# Nanobody recognition of a thioesterase domain

The target is a thioesterase domain-containing protein from an Alphaproteobacteria bacterium.

Target sequence: MEGATHYLPLRVQYEDTDLSGAVYHANYLKFMERGRSDYVRLIAIDQTALAAGPEGVFFVVRHCAIAFLKPARLDDRLQVRTRFTGDSGARLNCTQSVWRGTENLARADITLACVGKDGRPKRLPAILRQAVADLLTDAE

Starting nanobody, numbered sequentially along the chain: QVQLQESGGGLVQAGGSLRLSCAASGSIGKNSFMGWYRQAPGKQREFVAISLGGSGLYAGSVKGRFTISRDNAKNTVYLQMNSLEPEDTAVYYCNVHIGGVRYWGQGTQVTVSA

Computed backbone of the complex, before any changes:
């Protein structure tokens, strides 16, 4: 399903901010990671099954290009938006953005590497592709 | 055993809006996925939207026009459909996914006229 968009609502907590009440810039990466984790859970159902056993895989960030556009502040209601844009072997690309209403606060292009338990690259698992297909088709 | 009852379908002109509802009977828990699929005549059923908690995932064809929401107290999921197009004409099915088992409603017809 190319083009599908996931969103995760979240609220800025006190722990996300500095004394000024503004979100510390590194915490946008944490918000984005939670968005990706929730997305995978919606399509794969069980992330621990993906990591289990000798064939298990993990996703690690290999590259992140992020722009910080406007600050978020304590108690802001934010939405993390995630779209996966493609894959190339052991890599998975996505774009992510953080929004407050109609206002874009941050935007990132992210490359994830699919790695095995030994840390070496692995191709995107067929079981994950099947889970996406099962999610998108009905009669299973 | 879960039974699903959809409502809110009907005939609407292009550009209009509809809100679909799906009430689940039985215990579905907070960890259940609730969502919507649709099937146009002569086509396979396709994914529309799914929700877990407050998050949602939408098919690219409906992004920005449709909003899924959930009332856990009523065991009910909603699909707000705005800016409807004739291509949205289909039978819309509610789906609940619990512990590897999918439960389906009987469907509600949505027809969007030009």
């Amino acid at each position: 399903m190319e083009g599908a968009t996931h969103y995760l609502p979240l609220r800025v907590q006190y722990e996300d901010t500095d004394l000024s009440g503004a979100v510390y810039h590194a915490n946008y990466l944490k918000f984005m990671e939670r968005g990706r984790s929730d997305y995978v859970r919606l399509i794969a159902i069980d992330q621990t099954a993906l990591a289990a056993g000798p064939e298990g895989v993990f996703f690690v960030v290999r590259h992140c290009a992020i722009a910080f556009l406007k600050p978020a502040r304590l108690d802001d209601r934010l939405q993390v938006r995630t779209r996966f844009t493609g894959d190339s072997g052991a890599r998975l690309n996505c774009t992510q953005s953080v929004w407050r209403g109609t206002e874009n606060l941050a935007r990132a292009d992210i490359t994830l590497a699919c790695v095995g338990k030994d840390g070496r690259p692995k191709r995107l698992p067929a079981i994950l592709r099947q889970a996406v297909a099962d999610l998108l088709t009905d009669a299973e | 055993q879960v039974q699903l009852q959809e409502s809110g379908g009907g005939l609407v002109q292009a550009g209009g809006s509809l809100r679909l509802s799906c009430a689940a009977s039985g215990s579905i828990g907070k960890n259940s996925f609730m969502g919507w699929y649709r099937q146009a005549p002569g086509k396979q059923r396709e994914f529309v939207a799914i929700s877990l908690g407050g998050s949602g995932l939408y098919a690219g064809s409906v992004k920005g026009r449709f909003t899924i929401s959930r009332d856990n107290a009523k065991n009910t999921v909603y699909l707000q459909m705005n800016s409807l197009e004739p291509e949205d004409t289909a039978v819309y099915y509610c789906n609940v996914h619990i512990g590897g088992v999918r439960y389906w409603g009987q469907g509600t017809q949505v027809t969007v006229s030009a």

All structures and outcomes here are computed rather than measured, and real binding may differ.

## L57I

Binder L57, in CDR2, rests against target H6 and Y39. Applied to this binder, L57I is predicted to be highly detrimental to binding. The mutant has no reliable pose, so the starting design remains the current lead. Isoleucine branches closer to the backbone than leucine, which may fit poorly in this version of the loop.

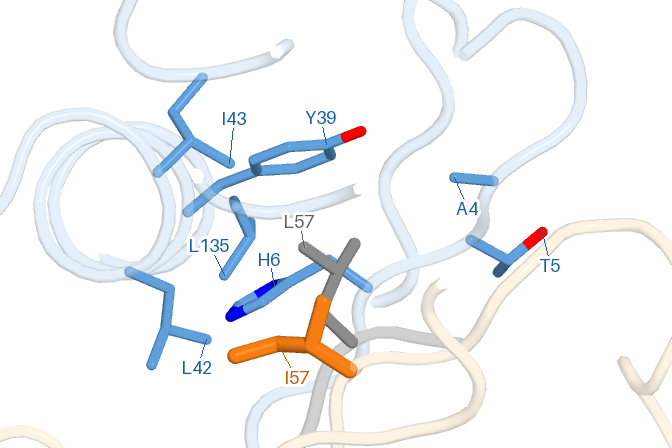
L57I overlaid on the earlier pose near target H6 and Y39, with the old side chain gray, the new one orange and target residues blue. Only one of the repeated predictions is pictured each time, with dashes for its possible hydrogen bonds; the text counts only contacts that most of the models share.

## H97L

Binder H97, in CDR3, lies against target I45. For H97L, the computed verdict is unfavorable. No dependable complex emerges, and the change is dropped. Leucine seems a natural partner for isoleucine, but the position may prefer a polar side chain.

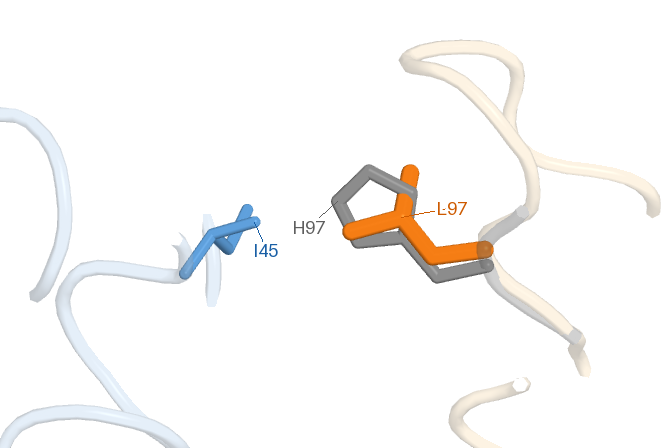
H97L overlaid on the earlier pose beside target I45.

## H97I

Isoleucine now replaces the same histidine next to target I45. The H97I mutant shows reduced predicted binding. Its placement is uncertain too, and H97 stays. Two differently shaped hydrocarbons fare alike, suggesting that polarity matters more here than branching.

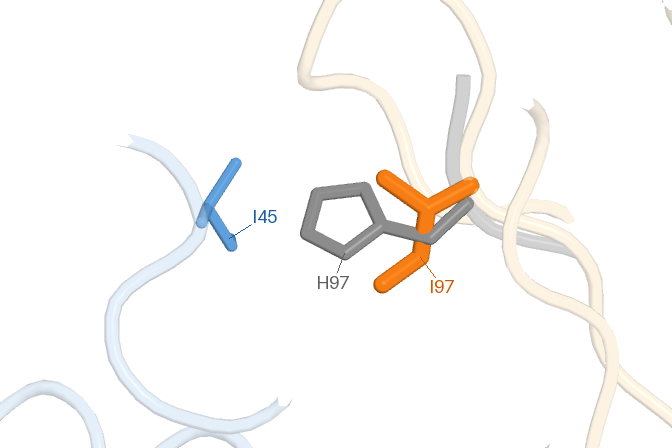
H97I overlaid on the earlier pose beside target I45.

## S51I

Binder S51, in CDR2, only grazes target L42. S51I is classed as a mutant that lowers predicted affinity. It lacks a convincing pose and is set aside. So faint a contact explains little, though the added bulk could disturb the loop.

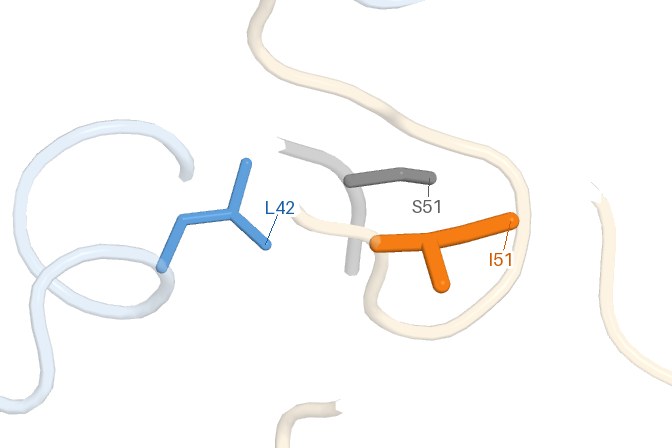
S51I with target L42.

## A59V

Binder A59, at the end of CDR2, brushes target A4. Under A59V, the interface is expected to weaken. The binding arrangement becomes uncertain, and alanine is kept. There may be little room for a branched side chain near the target's N-terminus.

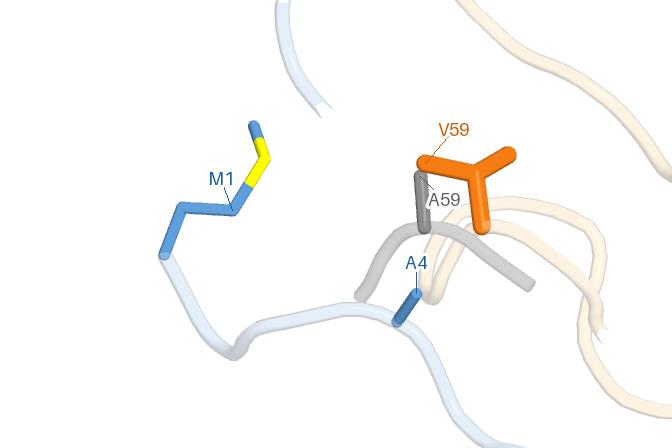
A59V with target M1 and A4.

## Y58R

Binder Y58, in CDR2, forms a backbone-to-backbone hydrogen bond with target T5, and both contacts and hydrogen-bonds to target Y7. Y58R is predicted to be severely detrimental to binding. It yields no trustworthy pose and is discarded. A flexible, charged side chain probably covers the target's aromatic ring less well.

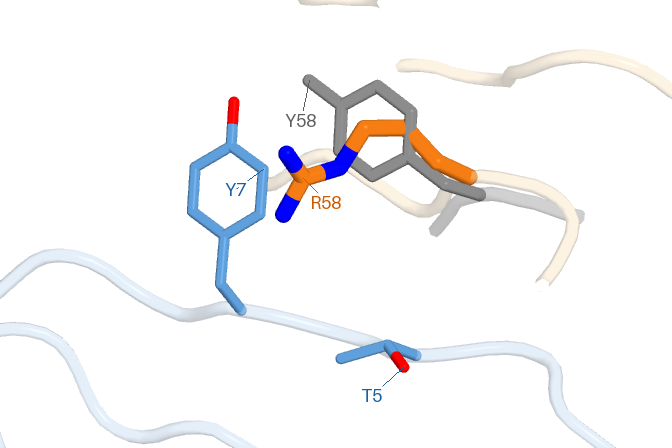
Y58R overlaid on the earlier pose near target T5 and Y7.

## A59E

Glutamate replaces the binder alanine that skims target A4. The computed verdict on A59E is strongly unfavorable. The mutant cannot be placed reliably, so A59 remains. As with valine, size may be the problem, compounded here by a charge that is costly to shield from water.

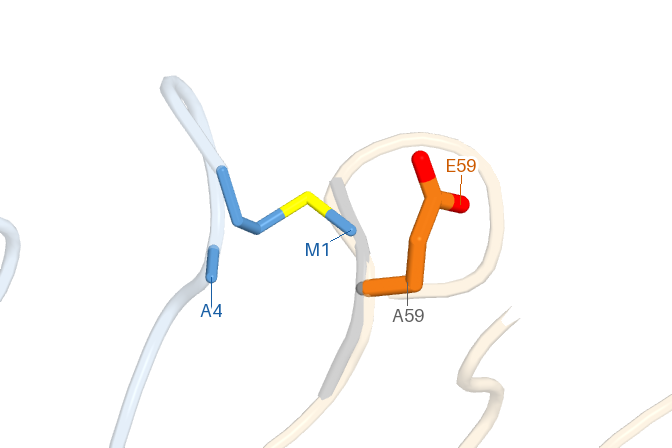
A59E overlaid on the earlier pose near target M1 and A4.

## H97R

Arginine takes the place of binder H97, the neighbor of target I45. The H97R mutant shows improved predicted binding and becomes the current lead.

R97 makes only a glancing contact with target A44. Elsewhere, binder I50 gains contact with target L42 and binder L57 with target M1, while binder F47 loses its backbone hydrogen bond to target L136. The benefit may come from a small resettling of the interface, with arginine's polar tip tolerating an exposed edge better than leucine or isoleucine.

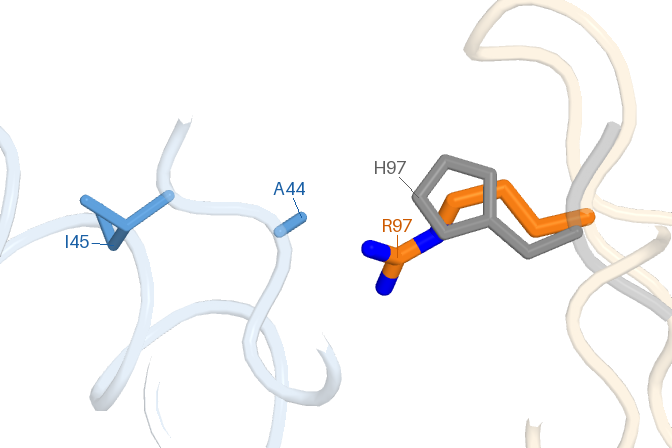
H97R with target A44 and I45.

## S55A

Binder S55, in CDR2, sits against target L8 and hydrogen-bonds to target D38. S55A ranks as a mutant that sharply reduces predicted affinity. No credible pose remains, and serine is retained. Alanine removes only the hydroxyl, pointing to the bond with the aspartate as an important anchor.

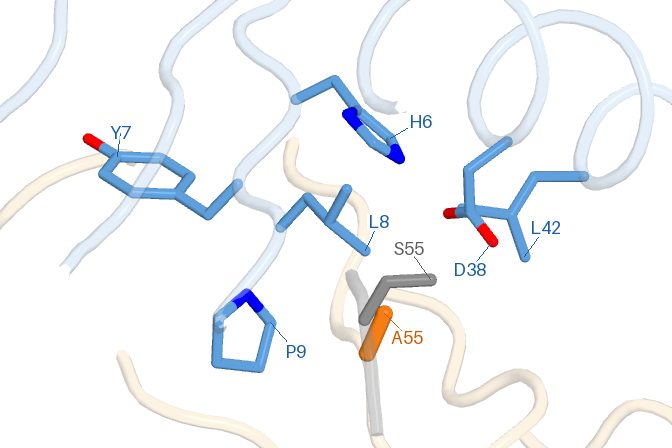
S55A overlaid on the earlier pose near target L8 and D38.

## F33I/G56Y

In the current lead, binder F33 in CDR1 leans on target L42, and binder G56 in CDR2 forms a backbone hydrogen bond with the backbone of target Y7. Under F33I/G56Y, the interface is expected to strengthen, and both changes carry forward.

I33 only just reaches L42, while Y56 keeps the backbone bond and lays its ring against Y7. Binder R45 loses its salt bridge to target D138, and binder L57 loses contact with target M1. The added aromatic contact is a plausible gain, but neither change is tested alone, so the credit cannot be divided.

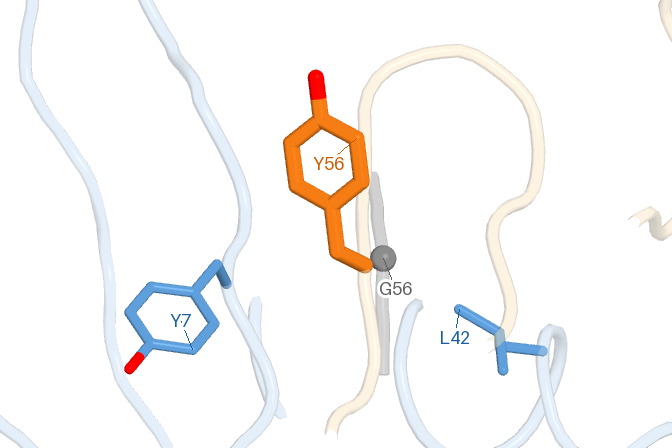
G56Y with target Y7 and L42.

## Y58I

Binder Y58 still bonds to the backbone of target T5 and rests on target Y7. Applied to the current lead, Y58I is predicted to be beneficial, and it is adopted.

I58 preserves both interactions. New hydrogen bonds join binder Y56 to target Q79 and binder K63 to target T5. Isoleucine favors strand geometry and offers a compact nonpolar surface, which may cover Y7 better than arginine while leaving more room for Y56 than tyrosine does.

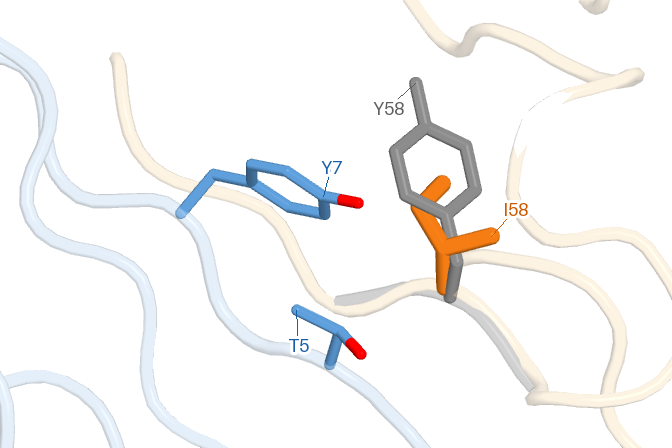
Y58I with target T5 and Y7.

## L52P/R97N

Binder L52, in CDR2, lies against target R41 and L42, while binder R97 grazes target A44. For L52P/R97N, the computed verdict is roughly neutral, and the current lead stands.

P52 contacts only L42, N97 has no persistent partner, and binder F47 loses a contact with target A4. The lost contacts may be dispensable, although opposing effects of the two changes could also cancel.

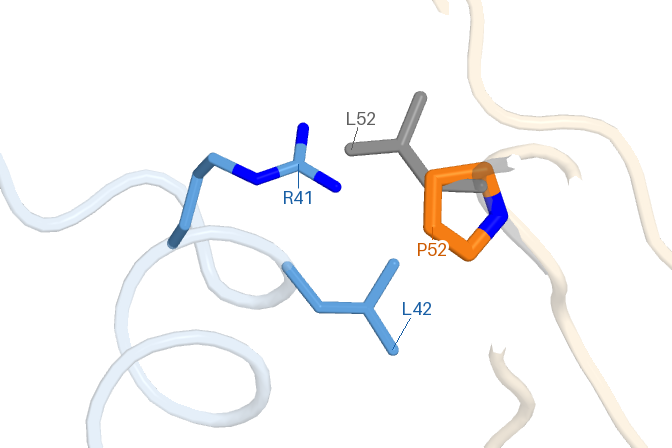
L52P with target R41 and L42.

## L57I in the current lead

Binder L57 now touches target A4, T5, H6, Y39 and L42. This L57I mutant shows essentially unchanged predicted binding, and leucine stays.

I57 holds on to H6, Y39 and L42 but gives up A4 and T5. The same change is very costly in the starting design. Its new neighbors Y56 and I58 may secure the segment enough to absorb a different shape, so tolerance appears to depend on context.

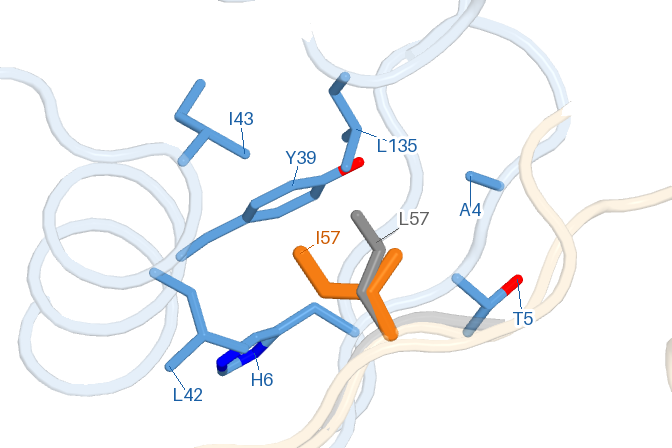
L57I with target A4, T5, H6, Y39 and L42.

## S55L

Binder S55 continues to contact target L8 and hydrogen-bond to target D38. S55L falls among the mutants with greatly reduced predicted affinity. It has no dependable pose and is not kept. Leucine might complement L8, but like alanine it cannot bond to D38, and it probably crowds the site too.

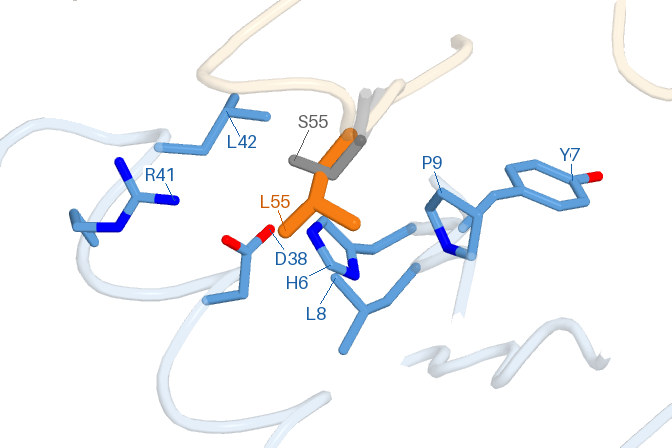
S55L overlaid on the earlier pose near target L8 and D38.

## L52G

Glycine replaces binder L52, which rests on the helical target residues R41 and L42. Under L52G, the interface is expected to become stronger, and this mutant takes over as the current lead.

The backbone of G52 hydrogen-bonds to R41. Binder S55 adds hydrogen bonds to target H6 and R41, and binder R97 settles against target A44, while binder F47 loses contact with target A4. Glycine's small size and flexibility probably let the loop make polar contacts that leucine and proline do not allow.

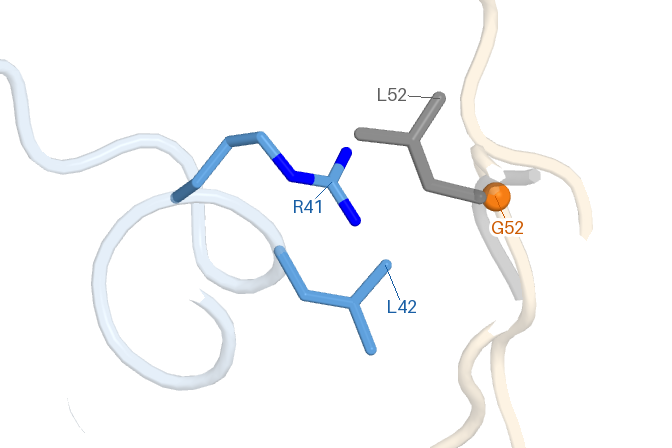
L52G with target R41 and L42.

## The resulting design

The best design overall carries F33I/L52G/G56Y/Y58I/H97R. It is predicted to bind far better than the starting nanobody, with a confidently modelled interface.

Its sequence: QVQLQESGGGLVQAGGSLRLSCAASGSIGKNSIMGWYRQAPGKQREFVAISGGGSYLIAGSVKGRFTISRDNAKNTVYLQMNSLEPEDTAVYYCNVRIGGVRYWGQGTQVTVSA

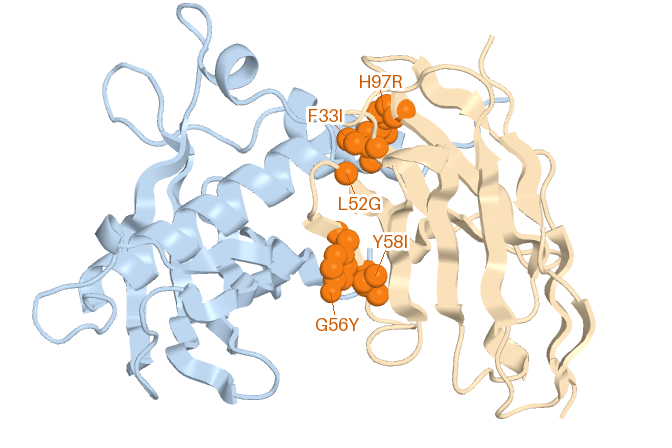
The whole complex, with the target pale blue, the binder pale orange and the side chains that differ from the start as orange spheres.

## What this target wants from a binder

The predictions favor an interface centered on CDR2. Binder positions 56 and 58 pair through their backbones with the target strand at Y7 and T5, and tyrosine and isoleucine there cover Y7. Position 55 calls for serine, whose hydroxyl bonds to target D38 within a polar network that includes H6 and R41. Glycine is preferred at 52, and leucine is the safer choice at 57, against target H6 and Y39.

Around this core, binder I33 and I50 meet target L42, and arginine suits position 97 beside target A44. The framework supplies further contacts, none tested by mutation: binder Y37 bonds to the backbone of target L135, F47 covers target L135 and L136, K63 bonds to target T5, and R45 again forms a salt bridge with target D138.

The predictions disfavor losing the hydroxyl at 55, arginine at 58, leucine or isoleucine at 97, isoleucine at 51, and valine or glutamate at 59. Those last two positions scarcely meet the target in the starting design, yet both appear to need their small side chains.